Student: The target is N(4)-acetylcytidine amidohydrolase from Enterobacteriaceae: MQPNDITFFQRFQNDILAGRKTITIRDASESHFKAGDVLRVGRFEDDGYFCTIEVTGTSTVTLDTLNEKHAQQENMSLDELKRVIAEIYPNQTQFYVIDFKCL

The starting antibody Fv is: VH: EVQLVQSGAEVKKPGSSVKVSCKASGGTFNSYNISWVRQAPGQGLEWMGVIIPTLGFTNYAQKFQGRVTITADESTSTAYMELSSLRSEDTAVYYCARSKEFGPGYDYWGQGTLVTVSS VL: NFMLTQPHSVSESPGKTVTISCTRSSGSIGSNYVQWYQQRPGSAPTTVIYENSKRPSGVPDRFSGSIDSSSNSASLTISGLKTEDEADYYCQSADRKKLIEVFGGGTKLTVL

Structure prediction before any mutation:
């Protein structure tokens, strides 16, 4: 069985599968993905595979340039999005947006 | 003023379990992380785990994985830590601690709960 | 996982300055914020420094925190030492990608 390429917290699984969440926001350690990449996706909690995604684009953002479009693509309010990012990356200012579709 | 009030001291036999409660009063509970930290007699602070409501996630130190369960009841503003298969080495003061509203670290600590494990 | 190493004890006279070190064994000290906690005997810890160098309300400005990337360490500095500063001091940091937290071993400060 091949390892997963990327993980998400389980709370996001249904949104990803339903196409309600179409981006993820990561730090530099996950800045190497490119459009056309096909990624195996697992849950952060148990590394259980749950889908495959295709990267459709990448871009950069800061907390100051994060906006309502990003929030819509994440299927959450802008305030909630900022809280989730701060919980995971509390001392980071530069982020990488990965656009994707579930295959 | 926010206070974290923990349940009282307990004496337990080896092999049993203990469940310590941590009730928040005077403030909100819902979006704050609650961590559990213990301190054996004469020893330093040891992180046991955390419940993180914004991520829907609970995590534990590897040493306690499989023996510790951290839960929260938002309706009563109470967090719980249950430690099973107790050994004499588990004798310690157990603290709960609440995250800061902004930024890392803890802004409130409970008073501590002494758990003594003796045969 | 990483470790945070502190000296077991330090001592200094009232009015003087003491520095307590906290060295990270792997990964950069700068990758996650460092906190410092004070614990007096018989009491729960309290926060004296958060986010490397910030003080909570009520903590005197004679307490300061810093980090040093070249030694991969954090420092708590207490100037104008008072007898009331006699306590155990713990540094704490995290690996936020693994969602774990680590405390240093603690330093007993004696004010002679």

Tutor: Every structure and outcome here is a computed prediction, with no laboratory measurement behind it.

Student: Numbering sequentially along each chain, does light R96M strengthen or weaken the complex with the target?

Tutor: It is predicted to weaken it greatly. Light Arg96, in CDR-L3, forms a salt bridge with target Glu87, hydrogen-bonds to its backbone and rests against target Pro90. Methionine is long but has neither the charge nor the hydrogen-bond donors, which probably explains the loss. The variant cannot be placed reliably on the target.

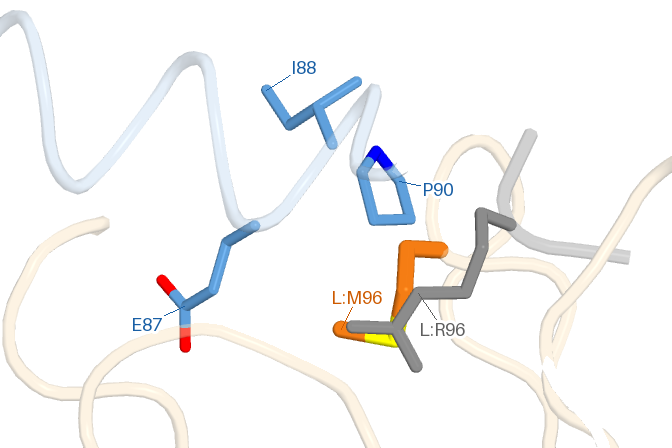
Light R96M near target Glu87, Ile88 and Pro90, with the old side chain gray, the new one orange and target residues blue. The close-ups each come from a single predicted structure, whose polar contacts are dashed; the text counts only contacts that most of the models share.

Student: Is heavy F57G favourable or unfavourable for binding?

Tutor: Highly unfavourable, by prediction. Heavy Phe57, in CDR-H2, lies against target Phe9, Phe44 and Glu45, a largely aromatic patch of loops. The new arrangement is uncertain, but glycine has no side chain to cover that surface.

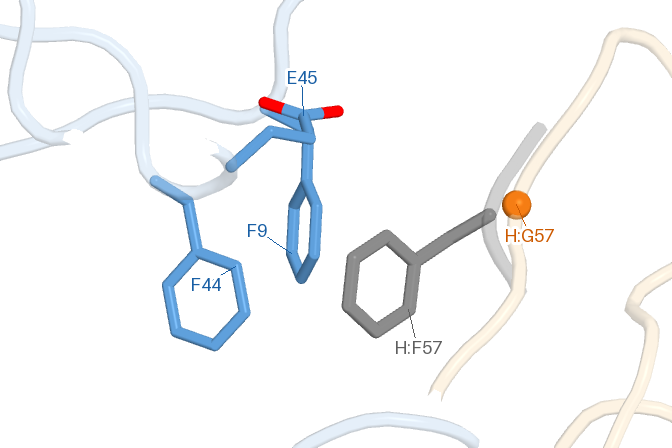
Heavy F57G, overlaid on the earlier pose, with target Phe9, Phe44 and Glu45.

Student: Would heavy N33S be considered an affinity-maturing change?

Tutor: No, it sharply erodes predicted affinity. Heavy Asn33, in CDR-H1, hydrogen-bonds to target Glu87. Serine can also donate a hydrogen bond but may be too short to reach; there is no dependable structure to confirm that.

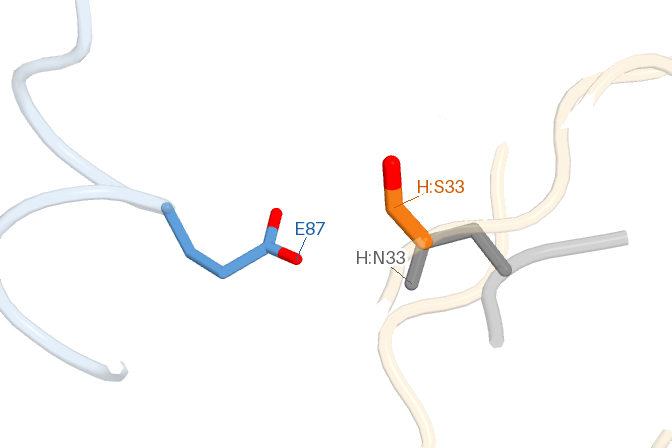
Heavy N33S beside target Glu87.

Student: I only have budget for variants that improve binding. Does heavy F57Y qualify?

Tutor: It doesn't; predicted binding goes down, though less than with glycine. Tyrosine keeps the ring that meets target Phe9, Phe44 and Glu45, and adds a hydroxyl. Its contacts are unresolved, but that polar tip may be awkward to bury in this patch.

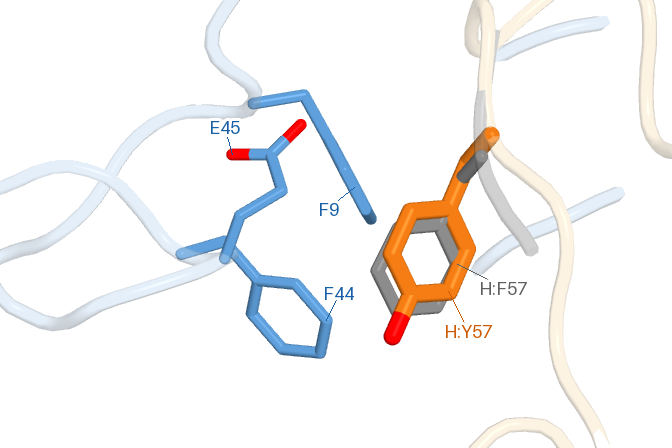
Heavy F57Y with target Phe9, Phe44 and Glu45.

Student: Compare heavy I52H/light K97I with the running best: which binds more tightly?

Tutor: The running best, by a wide predicted margin. Heavy Ile52 sits against target Glu87, while light Lys97 makes a salt bridge with target Asp27 and a hydrogen bond to target Ser29. Histidine brings a polar ring to the first site, and isoleucine removes the charge from the second. Either could hurt, and the trial neither separates them nor gives a trustworthy pose.

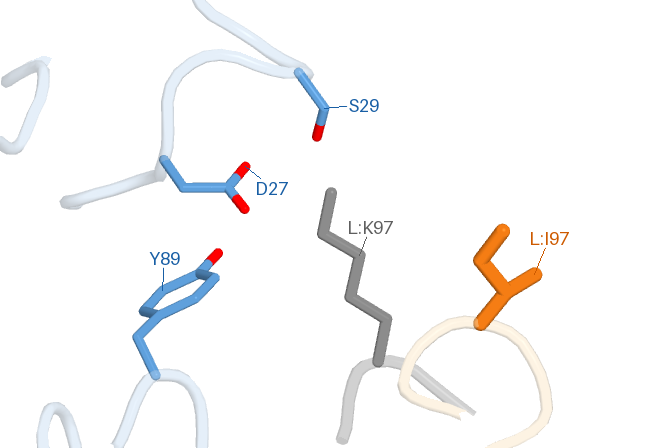
Light K97I, overlaid on the earlier pose, with target Asp27, Ser29 and Tyr89.

Student: Does binding rise after heavy L55R?

Tutor: No, it is expected to fall steeply. Heavy Leu55, in CDR-H2, nestles among target Phe9, Glu87 and Ile88. Where arginine would settle is unclear, but its charge probably suits this partly hydrophobic site poorly despite the glutamate, especially with target Arg11 nearby.

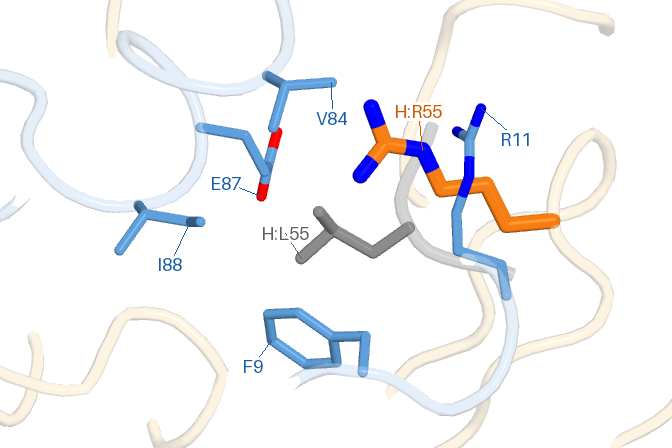
Heavy L55R, overlaid on the earlier pose, with target Phe9, Arg11, Val84, Glu87 and Ile88.

Student: Does heavy N33Y strengthen or weaken the complex?

Tutor: It weakens the modelled complex severely and leaves its geometry in doubt. A bulky ring probably cannot present its hydroxyl where the compact asparagine amide bonds to target Glu87.

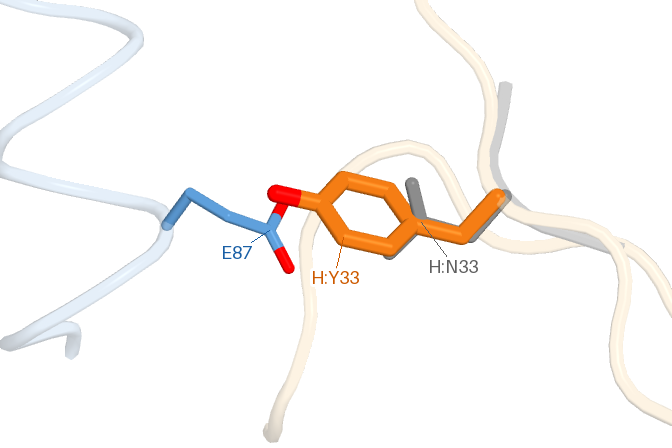
Heavy N33Y, overlaid on the earlier pose, with target Glu87.

Student: Tell me whether heavy N33R is favourable or unfavourable.

Tutor: Very unfavourable in the prediction. Trading the hydrogen bond to target Glu87 for a salt bridge sounds attractive, but no convincing pose emerges. Arginine may simply be too long: opposite charges help only when the side chain fits.

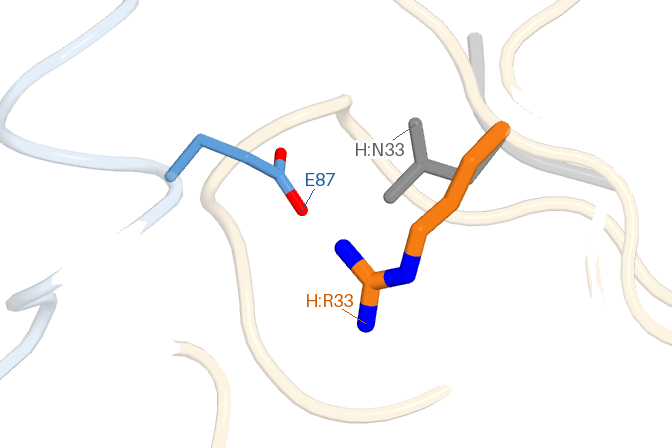
Heavy N33R, overlaid on the earlier pose, with target Glu87.

Student: Would heavy N33S/F57L count as affinity maturation?

Tutor: No, computed affinity drops a long way, and the new contacts are uncertain. The pair replaces both the amide bonded to target Glu87 and the ring against target Phe9, Phe44 and Glu45. Since N33S is already very damaging alone, this says little about leucine.

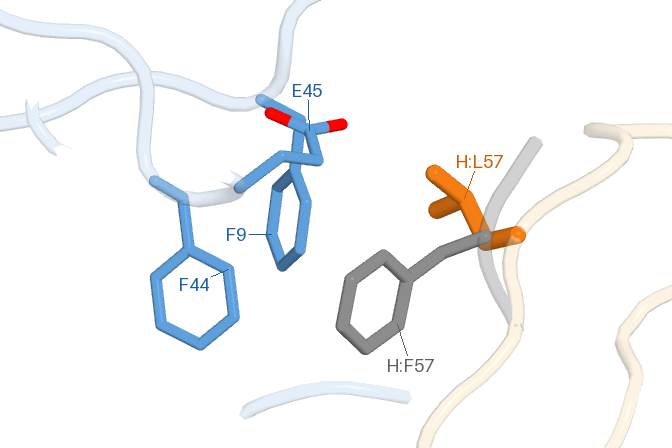
Heavy F57L, overlaid on the earlier pose, with target Phe9, Phe44 and Glu45.

Student: If I pay only for improved binding, does heavy P53L/light N32D qualify?

Tutor: It doesn't; predicted binding declines. Heavy Pro53 has no consistent target contact, and light Asn32, in CDR-L1, only grazes target Asn91. With no reliable structure for the variant, contacts don't explain this. Proline might be holding CDR-H2 in shape, or the new charge might be unwelcome.

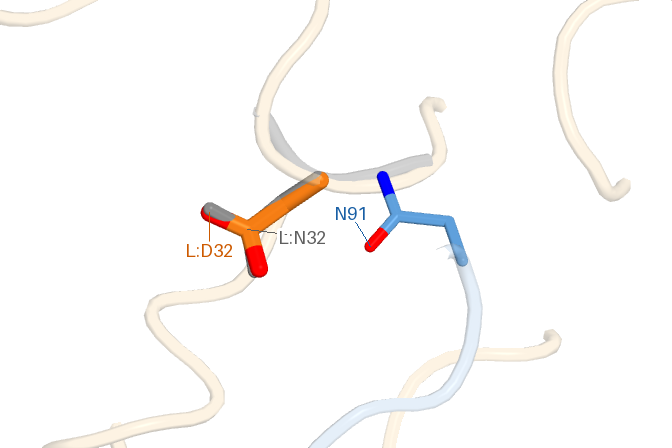
Light N32D, overlaid on the earlier pose, with target Asn91.

Student: Which binds more tightly, heavy T54I or the running best?

Tutor: The T54I variant is predicted to, and it becomes the running best. Heavy Thr54, in CDR-H2, has a backbone hydrogen bond to target Arg11. Isoleucine keeps it and also presses against target Glu87. Branched like threonine but larger and nonpolar, it plausibly fills space beside the target helix without disturbing the loop.

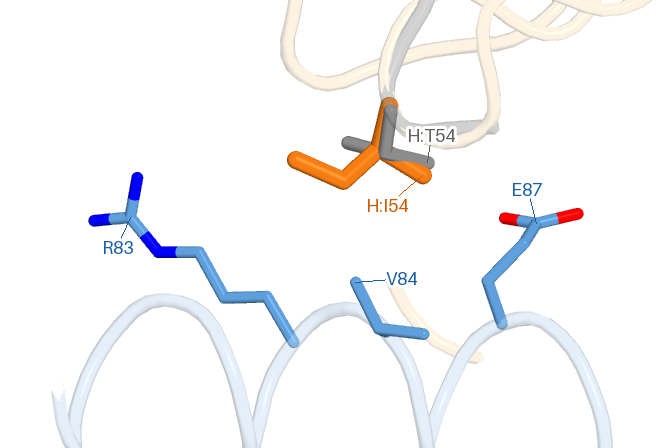
Heavy T54I with target Arg83, Val84 and Glu87.

Student: With T54I in place, determine whether binding rises after heavy N33I.

Tutor: No, modelled binding falls sharply, with no clear pose. Isoleucine's side chain cannot hydrogen-bond to target Glu87. Taken with serine, tyrosine and arginine, this suggests heavy position 33 needs both asparagine's size and its polar amide.

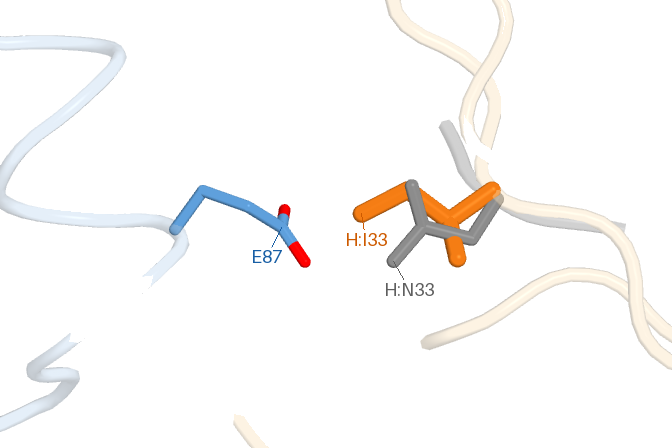
Heavy N33I, overlaid on the earlier pose, with target Glu87.

Student: Does heavy G56E make the complex stronger or weaker?

Tutor: Stronger, by prediction, so it is carried forward. Heavy Gly56 makes no lasting contact, whereas glutamate lies against target Arg11, and neighbouring heavy Ile54 now meets target Arg83. The opposite charges of glutamate and arginine may help, though the modelled contact is packing rather than a salt bridge.

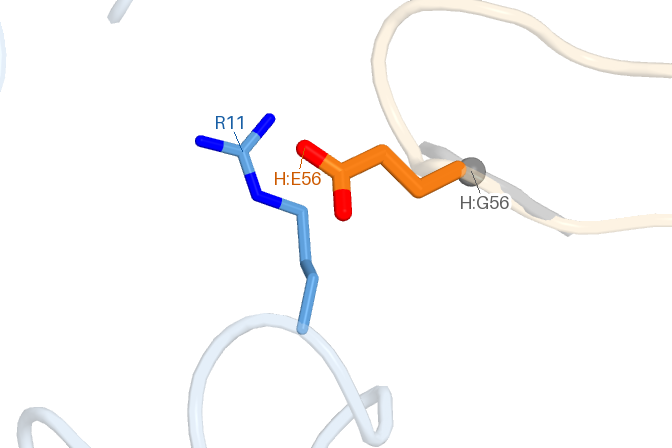
Heavy G56E beside target Arg11.

Student: Is heavy S31D/E101F favourable or unfavourable for binding?

Tutor: It is predicted to be favourable, and both mutations join the running best. In CDR-H1, heavy Ser31 only brushes target Arg83, while aspartate forms a salt bridge with it. In CDR-H3, heavy Glu101 has no stable contact, while phenylalanine covers target Ala86, Glu87 and Pro90, where the helix gives way to a loop. Both charge pairing and added nonpolar surface are plausible gains, but the trial cannot divide the credit.

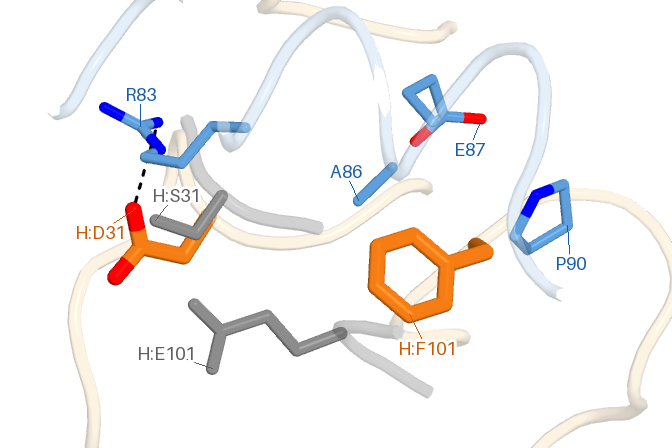
Heavy S31D/E101F, with the old binder overlaid on the new pose, near target Arg83, Ala86, Glu87 and Pro90.

Student: Would heavy F101L/light L99I mature affinity?

Tutor: No, it erodes predicted affinity badly. Heavy Leu101 touches target Arg83 and Glu87 but gives up the ring's contacts with Ala86 and Pro90. Light Ile99 meets target Phe9 and Phe44, as leucine does. Elsewhere, heavy Phe102 gains contact with target Ala86 but loses its backbone hydrogen bond to Glu87, and light Arg96 loses its bond to the backbone of target Ile88. The ring may help seat these neighbours, though the light mutation could also be responsible.

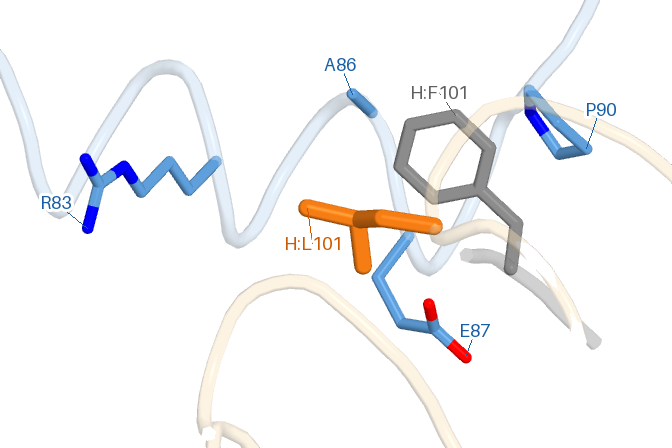
Heavy F101L with target Arg83, Ala86, Glu87 and Pro90.

Student: My budget still covers only improvements. Does heavy D31N/light Y33N qualify?

Tutor: It doesn't; predicted binding is about flat, so the running best stands. Heavy Asn31 hydrogen-bonds to target Arg83 in place of the salt bridge, and light Asn33 only skims target Asn91, where tyrosine rests against it. Both sites may be tolerant, although opposing effects could be cancelling.

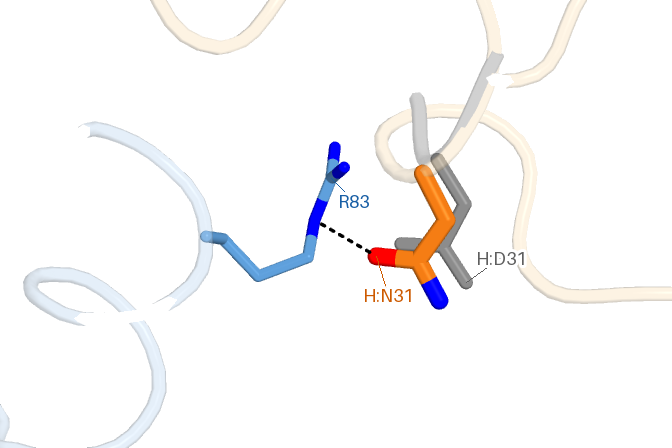
Heavy D31N beside target Arg83.

Student: Which design is best overall?

Tutor: The one carrying heavy S31D/T54I/G56E/E101F. Its interface is confidently modelled, and its predicted binding is far better than the start's: VH: EVQLVQSGAEVKKPGSSVKVSCKASGGTFNDYNISWVRQAPGQGLEWMGVIIPILEFTNYAQKFQGRVTITADESTSTAYMELSSLRSEDTAVYYCARSKFFGPGYDYWGQGTLVTVSS VL: NFMLTQPHSVSESPGKTVTISCTRSSGSIGSNYVQWYQQRPGSAPTTVIYENSKRPSGVPDRFSGSIDSSSNSASLTISGLKTEDEADYYCQSADRKKLIEVFGGGTKLTVL

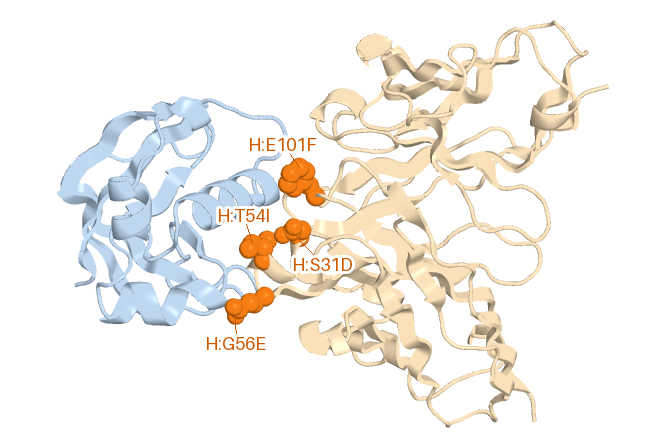
The whole final complex, with the target pale blue, the binder pale orange and side chains that differ from the start as orange spheres.

Student: What does this target want from a binder?

Tutor: The predictions favour surrounding target Glu87. That means a compact amide at heavy 33, a backbone hydrogen bond involving heavy Phe102, and arginine at light 96, which in the best design bonds to the backbone of target Glu87 and Ile88. Nonpolar side chains complete the enclosure: heavy Ile52, Ile54, Leu55 and Phe101.

They also favour hydrophobic cover for the patch around target Phe9 and Phe44, supplied by heavy Leu55, heavy Phe57 and light Leu99. The target's arginines suit acidic or polar partners: heavy Glu56 for Arg11, and aspartate or perhaps asparagine at heavy 31 for Arg83.

They argue against resizing heavy Asn33 or making it nonpolar, putting arginine at heavy 55, removing or hydroxylating the ring at heavy 57, and stripping light Arg96 of its charged head. Heavy Ile52, Pro53 and Phe101 and light Asn32, Lys97 and Leu99 are also safer kept, though that evidence comes only from paired mutations.